Scientist: The target is methylated-DNA--protein-cysteine methyltransferase from Woeseiaceae bacterium, with this sequence: MKKNSITHYCYLDSPLGKLMLAGDKDFLKLIEFLDQKKEKKPEKNWIYSASRFKHENDELIRYFEGELKNFSVKCHITGTAFQTKVLNELKTIPYGKTMSYSDVADRIGHPKAYRAVGSANGKNRLPIIFPCHRVISNNGELGGFSGGLSIKRKLLELELKHA

The starting minibinder is: DEEFERDISELRRLETLMEILIEVAKEEGFRNRSEVKRIKRKAKPLIDRFKEIMERISKFSESSRKRIRRLKEIFKKLIREFEKLIEKAERSQ

Folding the sequences together gives this model.
Amino acid sequence: MKKNSITHYCYLDSPLGKLMLAGDKDFLKLIEFLDQKKEKKPEKNWIYSASRFKHENDELIRYFEGELKNFSVKCHITGTAFQTKVLNELKTIPYGKTMSYSDVADRIGHPKAYRAVGSANGKNRLPIIFPCHRVISNNGELGGFSGGLSIKRKLLELELKHA
Amino acid sequence: DEEFERDISELRRLETLMEILIEVAKEEGFRNRSEVKRIKRKAKPLIDRFKEIMERISKFSESSRKRIRRLKEIFKKLIREFEKLIEKAERSQ
């Protein structure tokens, strides 16, 4: 298993509901927004360990409290070179600010690829850390988000409140 | 023409952000002067950017000006709604 190997997981309660964090011993690789009816289950061979994710959980708690604006957690992006370019560009969007999909497409050197940027944004396995919620549609609609539009709106509200 | 469409897209995005900020302001209730100042500071760049874009695109064709008239009316309504919230908050401080 190459760079996608996940071995450990934990849960975090948040104002947006229960989260699952997952990764290996060194890198965070997955954040999932869970709900009561569609809880994604860890793979059987993943090891539960809250202590492994103490740093990630501490930073996320501070983020939800409005105290942390920039993450220092170690992450590993899985995906194509294009998706990696999109996600890395998302990290340049300041807390409490937004860009359009077209803006992101311009900045990564593919100005006509705004639909592909939207697709890459929606496939982000590390939401919040790579702030896909900070990208909204050219027509002002919130657009796709892996956690659903309600959570995306709540993340934007949180950031506008504390920015 | 592509500049015009990009400006229209930004105006719609500013509208969405202003709506979100108004909802944040309503939920916070403006508990103290520090919170009122903070919300005003966040609204100012949105309002300033809206005015900048409106000034730039007011010189386009007659049909283009018709398209932006509705957006202008909507945003002005949002600005008035925000100002009323601030006035109420400042009076209760």

Colleague: All structures and binding outcomes here are computed predictions, not measurements.

Scientist: The first trial is R to M at position 13, in the binder's first helix. R13 forms a salt bridge with the target's D103 and rests against its I136. What happens?

Colleague: Predicted affinity decreases, and the complex cannot be modelled reliably. Methionine is long and hydrophobic but uncharged, so losing the salt bridge is a likely cause. The starting design remains the baseline.

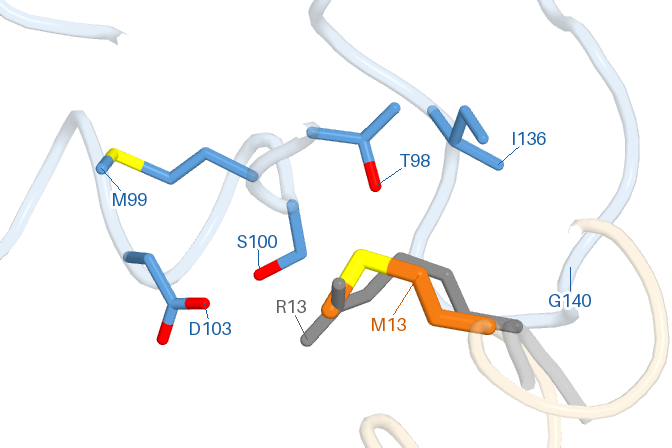
R to M at position 13 near the target's D103 and I136, with the old side chain gray, the new one orange and target residues blue. Throughout, dashed lines are the polar contacts of just the one model drawn; a bond that most other predictions lack is treated as absent in the text.

Scientist: What about R to N at position 13 together with L to I at position 21? The binder's L21, in the same helix, only grazes the target's L160.

Colleague: This variant is expected to be a weaker binder, again with an uncertain placement. Asparagine lacks arginine's reach and charge, though either substitution could be responsible. Neither is kept.

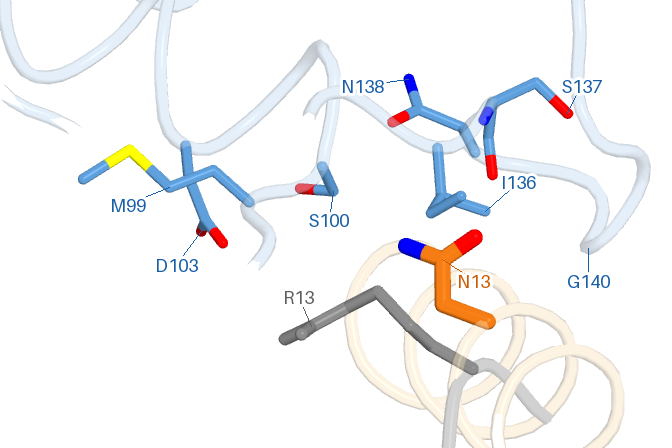
R to N at position 13, near the target's D103 and I136.

Scientist: Suppose R to E at position 13 comes with E to M at position 23, where the binder's first helix brushes the target's R153.

Colleague: The pair is computed to be unfavorable, gives no dependable binding mode and is dropped. Glutamate may repel the target's D103. The effect of position 23 cannot be separated, but every replacement of R13 so far removes a positive charge beside that aspartate.

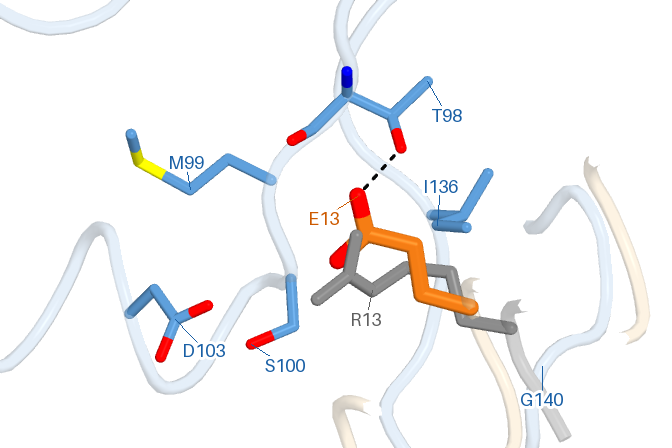
R to E at position 13, near the target's D103 and I136.

Scientist: In the loop after the first helix, the binder's E28 lies against the target's K161 and forms a salt bridge with it. How does E to D at position 28 fare?

Colleague: Predicted affinity is essentially unchanged. Aspartate keeps both the packing and the salt bridge, suggesting that a shorter acid serves as well. The baseline retains E28.

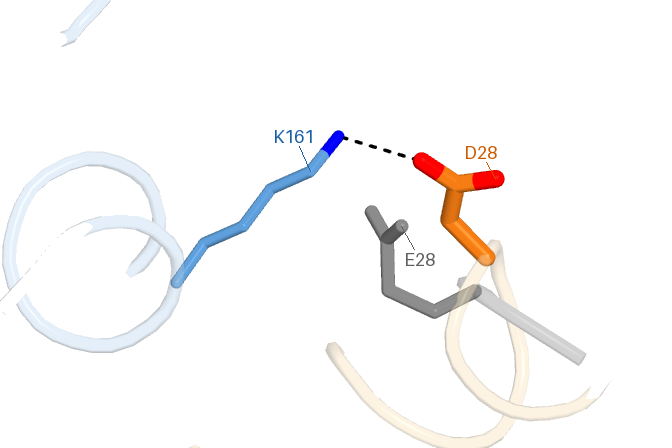
E to D at position 28, beside the target's K161.

Scientist: And V to R at position 24? That first-helix valine sits against the target's E157 and K161.

Colleague: A weaker binder is expected, so valine stays. The variant's position on the target is uncertain. Arginine could in principle pair with E157, but its bulk, or its charge near K161, may suit the site poorly.

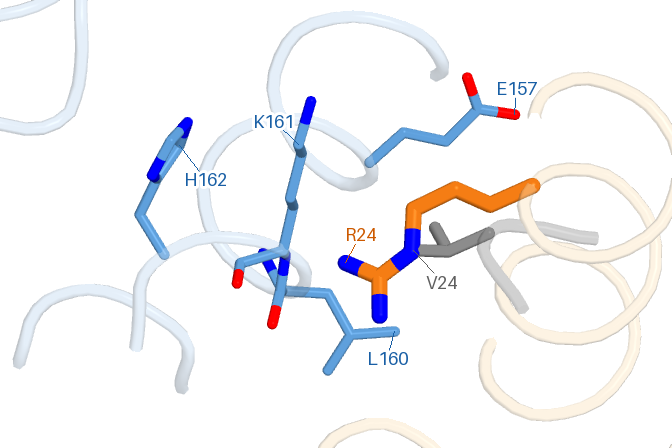
V to R at position 24, near the target's E157 and K161.

Scientist: Take L to M at position 17, also in the first helix. The leucine makes only faint contact with the target's T98 and L160.

Colleague: Predicted affinity increases, and M17 enters the baseline. It packs against both residues, probably because its unbranched, flexible side chain reaches farther. The binder's R13 also gains contact with the target's M99, and its T16 with I136, while its K42 stops packing against A163.

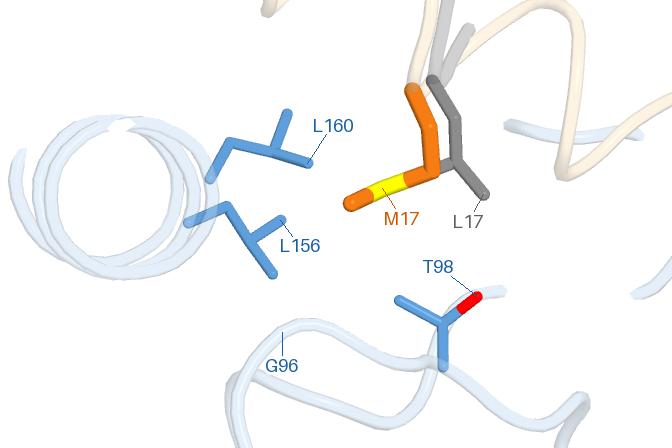
L to M at position 17, near the target's T98 and L160.

Scientist: In the second helix, the binder's K42 hydrogen bonds to the backbone of the target's K161 and A163. What does K to V at position 42 do?

Colleague: It is computed to be favorable and is carried forward. Valine gives up those hydrogen bonds and packs against the target's L160, while the binder's R38 loses its own bond to the K161 backbone. Nonpolar contact may be worth more here than exposed hydrogen bonds, which compete with water.

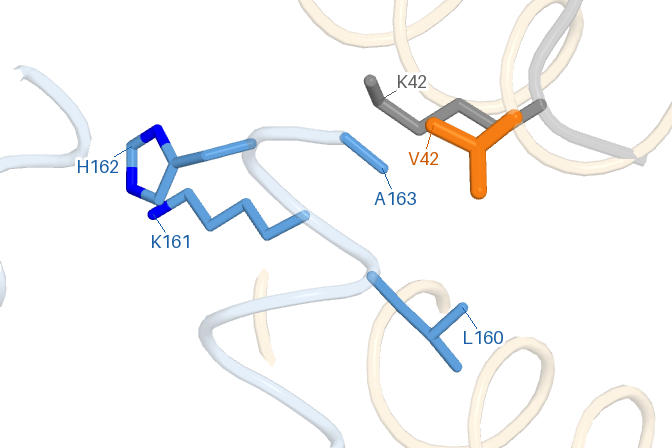
K to V at position 42, near the target's L160, K161 and A163.

Scientist: Next is S to N at position 61, a binder loop residue with no consistent target contact.

Colleague: The substitution is computed to be neutral and is not kept. Asparagine makes no consistent contact either. A salt bridge appears elsewhere, between the binder's R6 and the target's D106, without evident benefit.

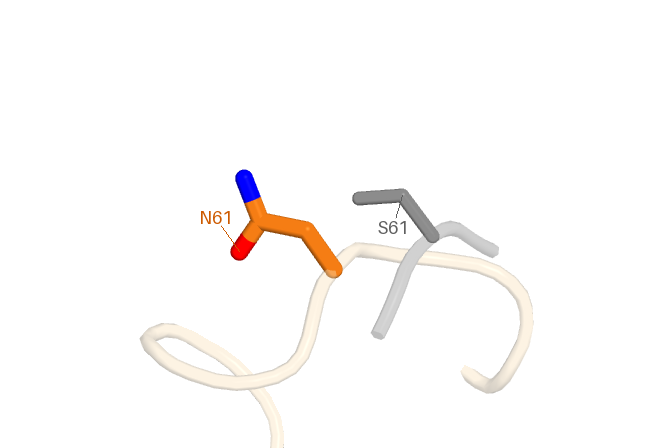
S to N at position 61, with no target residue close enough to be drawn.

Scientist: What about L to I at position 21 by itself? In this baseline, L21 packs against the target's L160.

Colleague: Predicted affinity decreases sharply, so leucine stays. Isoleucine still touches L160, and the contacts do not explain the drop. Its branch next to the backbone might disturb the helix or its packing.

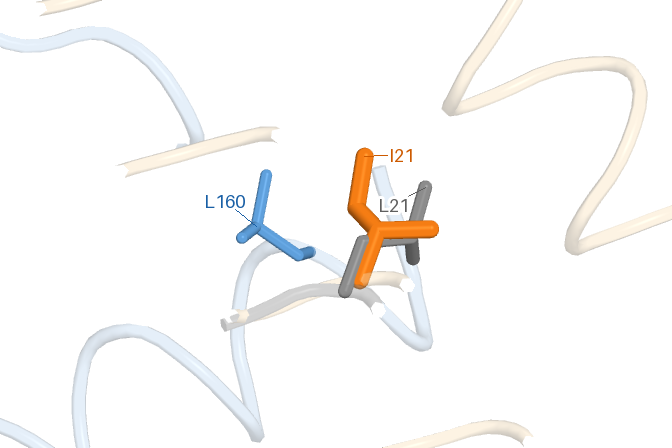
L to I at position 21, beside the target's L160.

Scientist: Consider I to N at position 20 with E to V at position 27. The binder's I20 nestles against the target's L156, E157 and L160, and its loop residue E27 sits near the like-charged E157.

Colleague: The variant is expected to be a much weaker binder, with no trustworthy model of the complex, and is set aside. A polar amide facing those leucines is a plausible cause, though the valine may contribute.

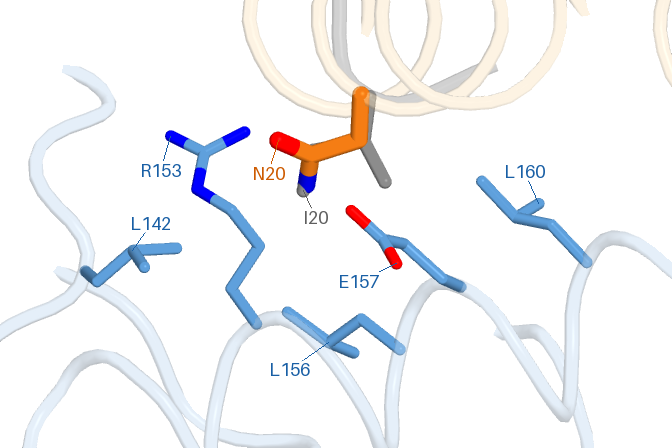
I to N at position 20, with the variant laid onto the earlier design's pose near the target's L156, E157 and L160.

Scientist: How about M to S at position 17, where methionine lies against the target's T98 and L160?

Colleague: That is computed to be unfavorable, and M17 remains. Serine scarcely reaches L160, and the binder's L21 loses its packing there too. Together with the leucine comparison, this suggests the site rewards nonpolar reach.

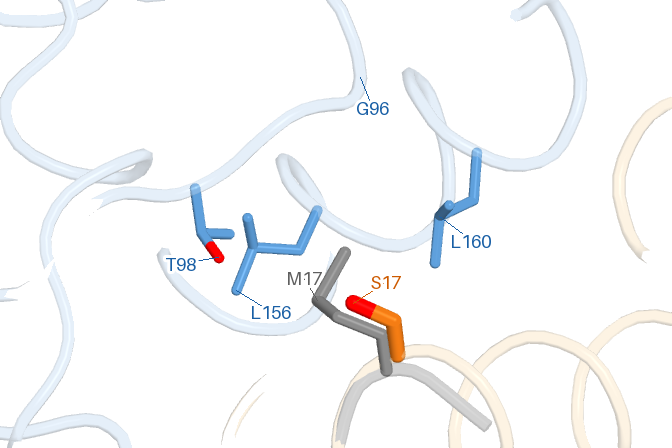
M to S at position 17, near the target's T98 and L160.

Scientist: Another trial combines R to K at position 12 with I to L at position 20. The binder's R12, in the first helix, rests on the target's N139, while I20 contacts L156, E157 and L160.

Colleague: A stronger binder is expected, and both substitutions join the baseline. K12 still rests on N139. L20 keeps the isoleucine's partners and adds the target's R153. Leucine may fit this surface better, but neither substitution can take the credit alone.

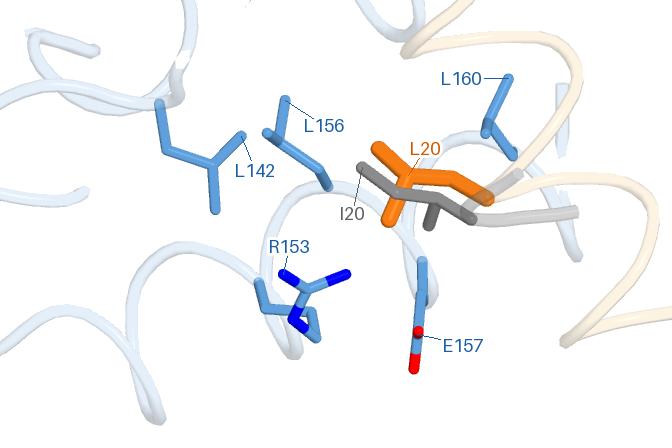
I to L at position 20, near the target's R153, L156, E157 and L160.

Scientist: What if that lysine against the target's N139 changes again, K to I at position 12?

Colleague: Predicted affinity decreases, so K12 is retained. Isoleucine also packs against N139, leaving the contacts uninformative. A flexible, charged side chain may be better suited to this polar target loop.

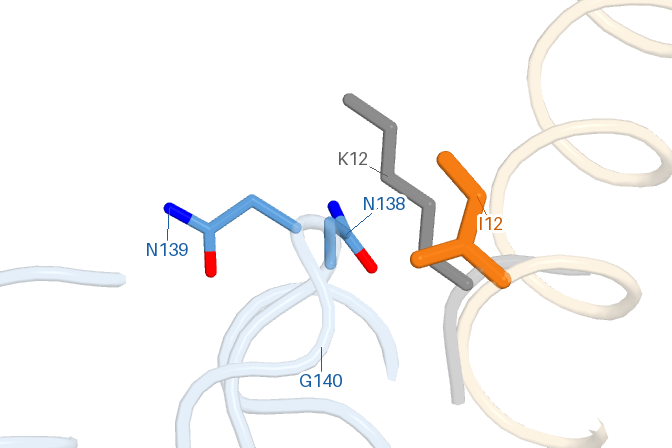
K to I at position 12, beside the target's N139.

Scientist: And P to D at position 45? The proline is in the binder's second helix and has no stable contact with the target.

Colleague: The change is computed to be favorable, and D45 is adopted. It has no stable contact either, so the effect is probably indirect, perhaps from relieving a proline's distortion of the helix. The binder's R41 gains a hydrogen bond to the backbone of the target's A163, as V42 loses contact with that residue. The binder's E27 takes over the salt bridge to the target's K161 from E28, which also stops packing there.

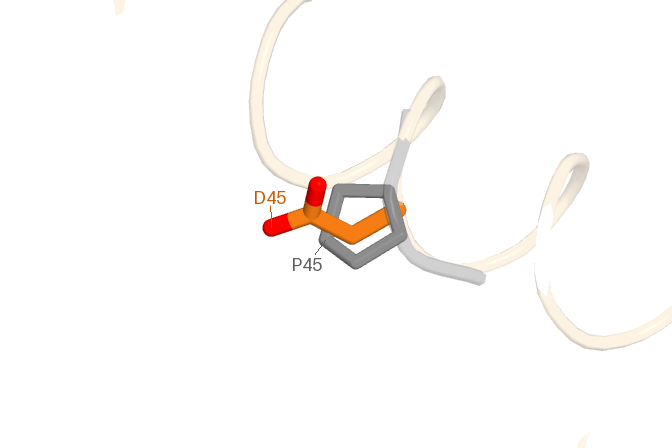
P to D at position 45, with no target residue close enough to be drawn.

Scientist: The binder's E27 now pairs with the target's K161 but still lies near its E157. What does E to K at position 27 give?

Colleague: Predicted affinity stays about level, and the baseline keeps E27. Lysine forms a salt bridge with E157, while the binder's E28 resumes packing and pairing with K161. The two charge arrangements seem roughly equivalent.

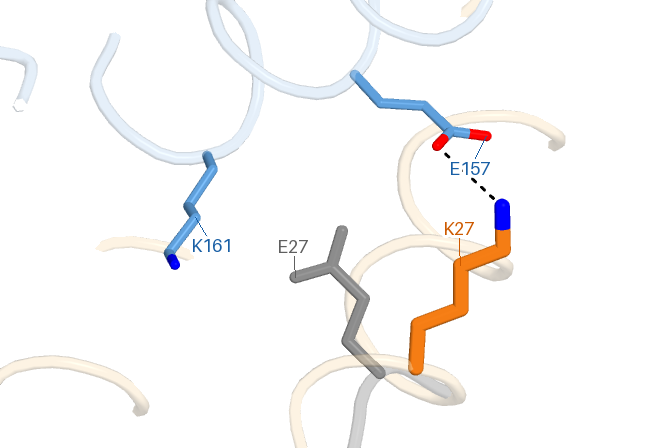
E to K at position 27, near the target's E157 and K161.

Scientist: Which design comes out best overall?

Colleague: The one carrying K12, M17, L20, V42 and D45. It is expected to be a much stronger binder than the starting design, and its interface is modelled with confidence. Its sequence is: DEEFERDISELKRLETMMELLIEVAKEEGFRNRSEVKRIKRVAKDLIDRFKEIMERISKFSESSRKRIRRLKEIFKKLIREFEKLIEKAERSQ

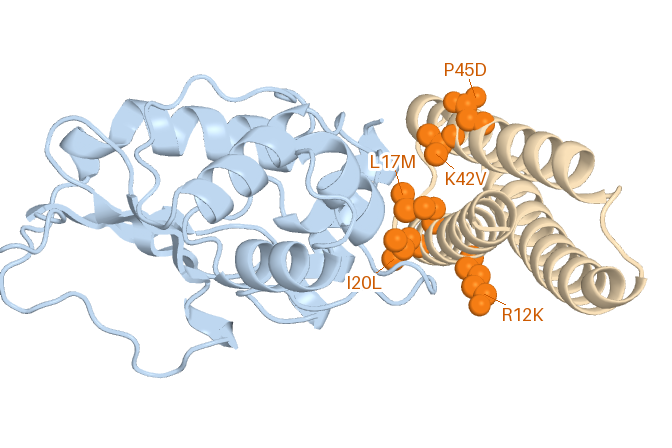
The whole final complex, with the target pale blue, the binder pale orange and side chains that differ from the start as orange spheres.

Scientist: So what does this target want from a binder?

Colleague: The predictions favor a helix presenting nonpolar side chains around the target's L160. On the binder, that means a long methionine at 17 reaching the target's T98, leucines at 20 and 21, and a compact valine at 24 against the target's E157 and K161.

At the polar end, they favor the binder's R13 pairing with the target's D103 and lying on I136, and lysine over isoleucine at binder position 12 beside N139. The binder's S9 and T16, never varied, hydrogen bond to the target backbone at N138 and G140.

An acid at binder position 27 or 28 can pair with the target's K161. In the second helix, R38 and R41 bond to the backbone at the target's C-terminal end, and valine at 42 and aspartate at 45 are preferred, although neither holds a steady contact in the final model.

On the binder, the predictions argue against removing the positive charge at 13, a small polar residue at 17 and probably at 20, arginine at 24, and especially isoleucine at 21.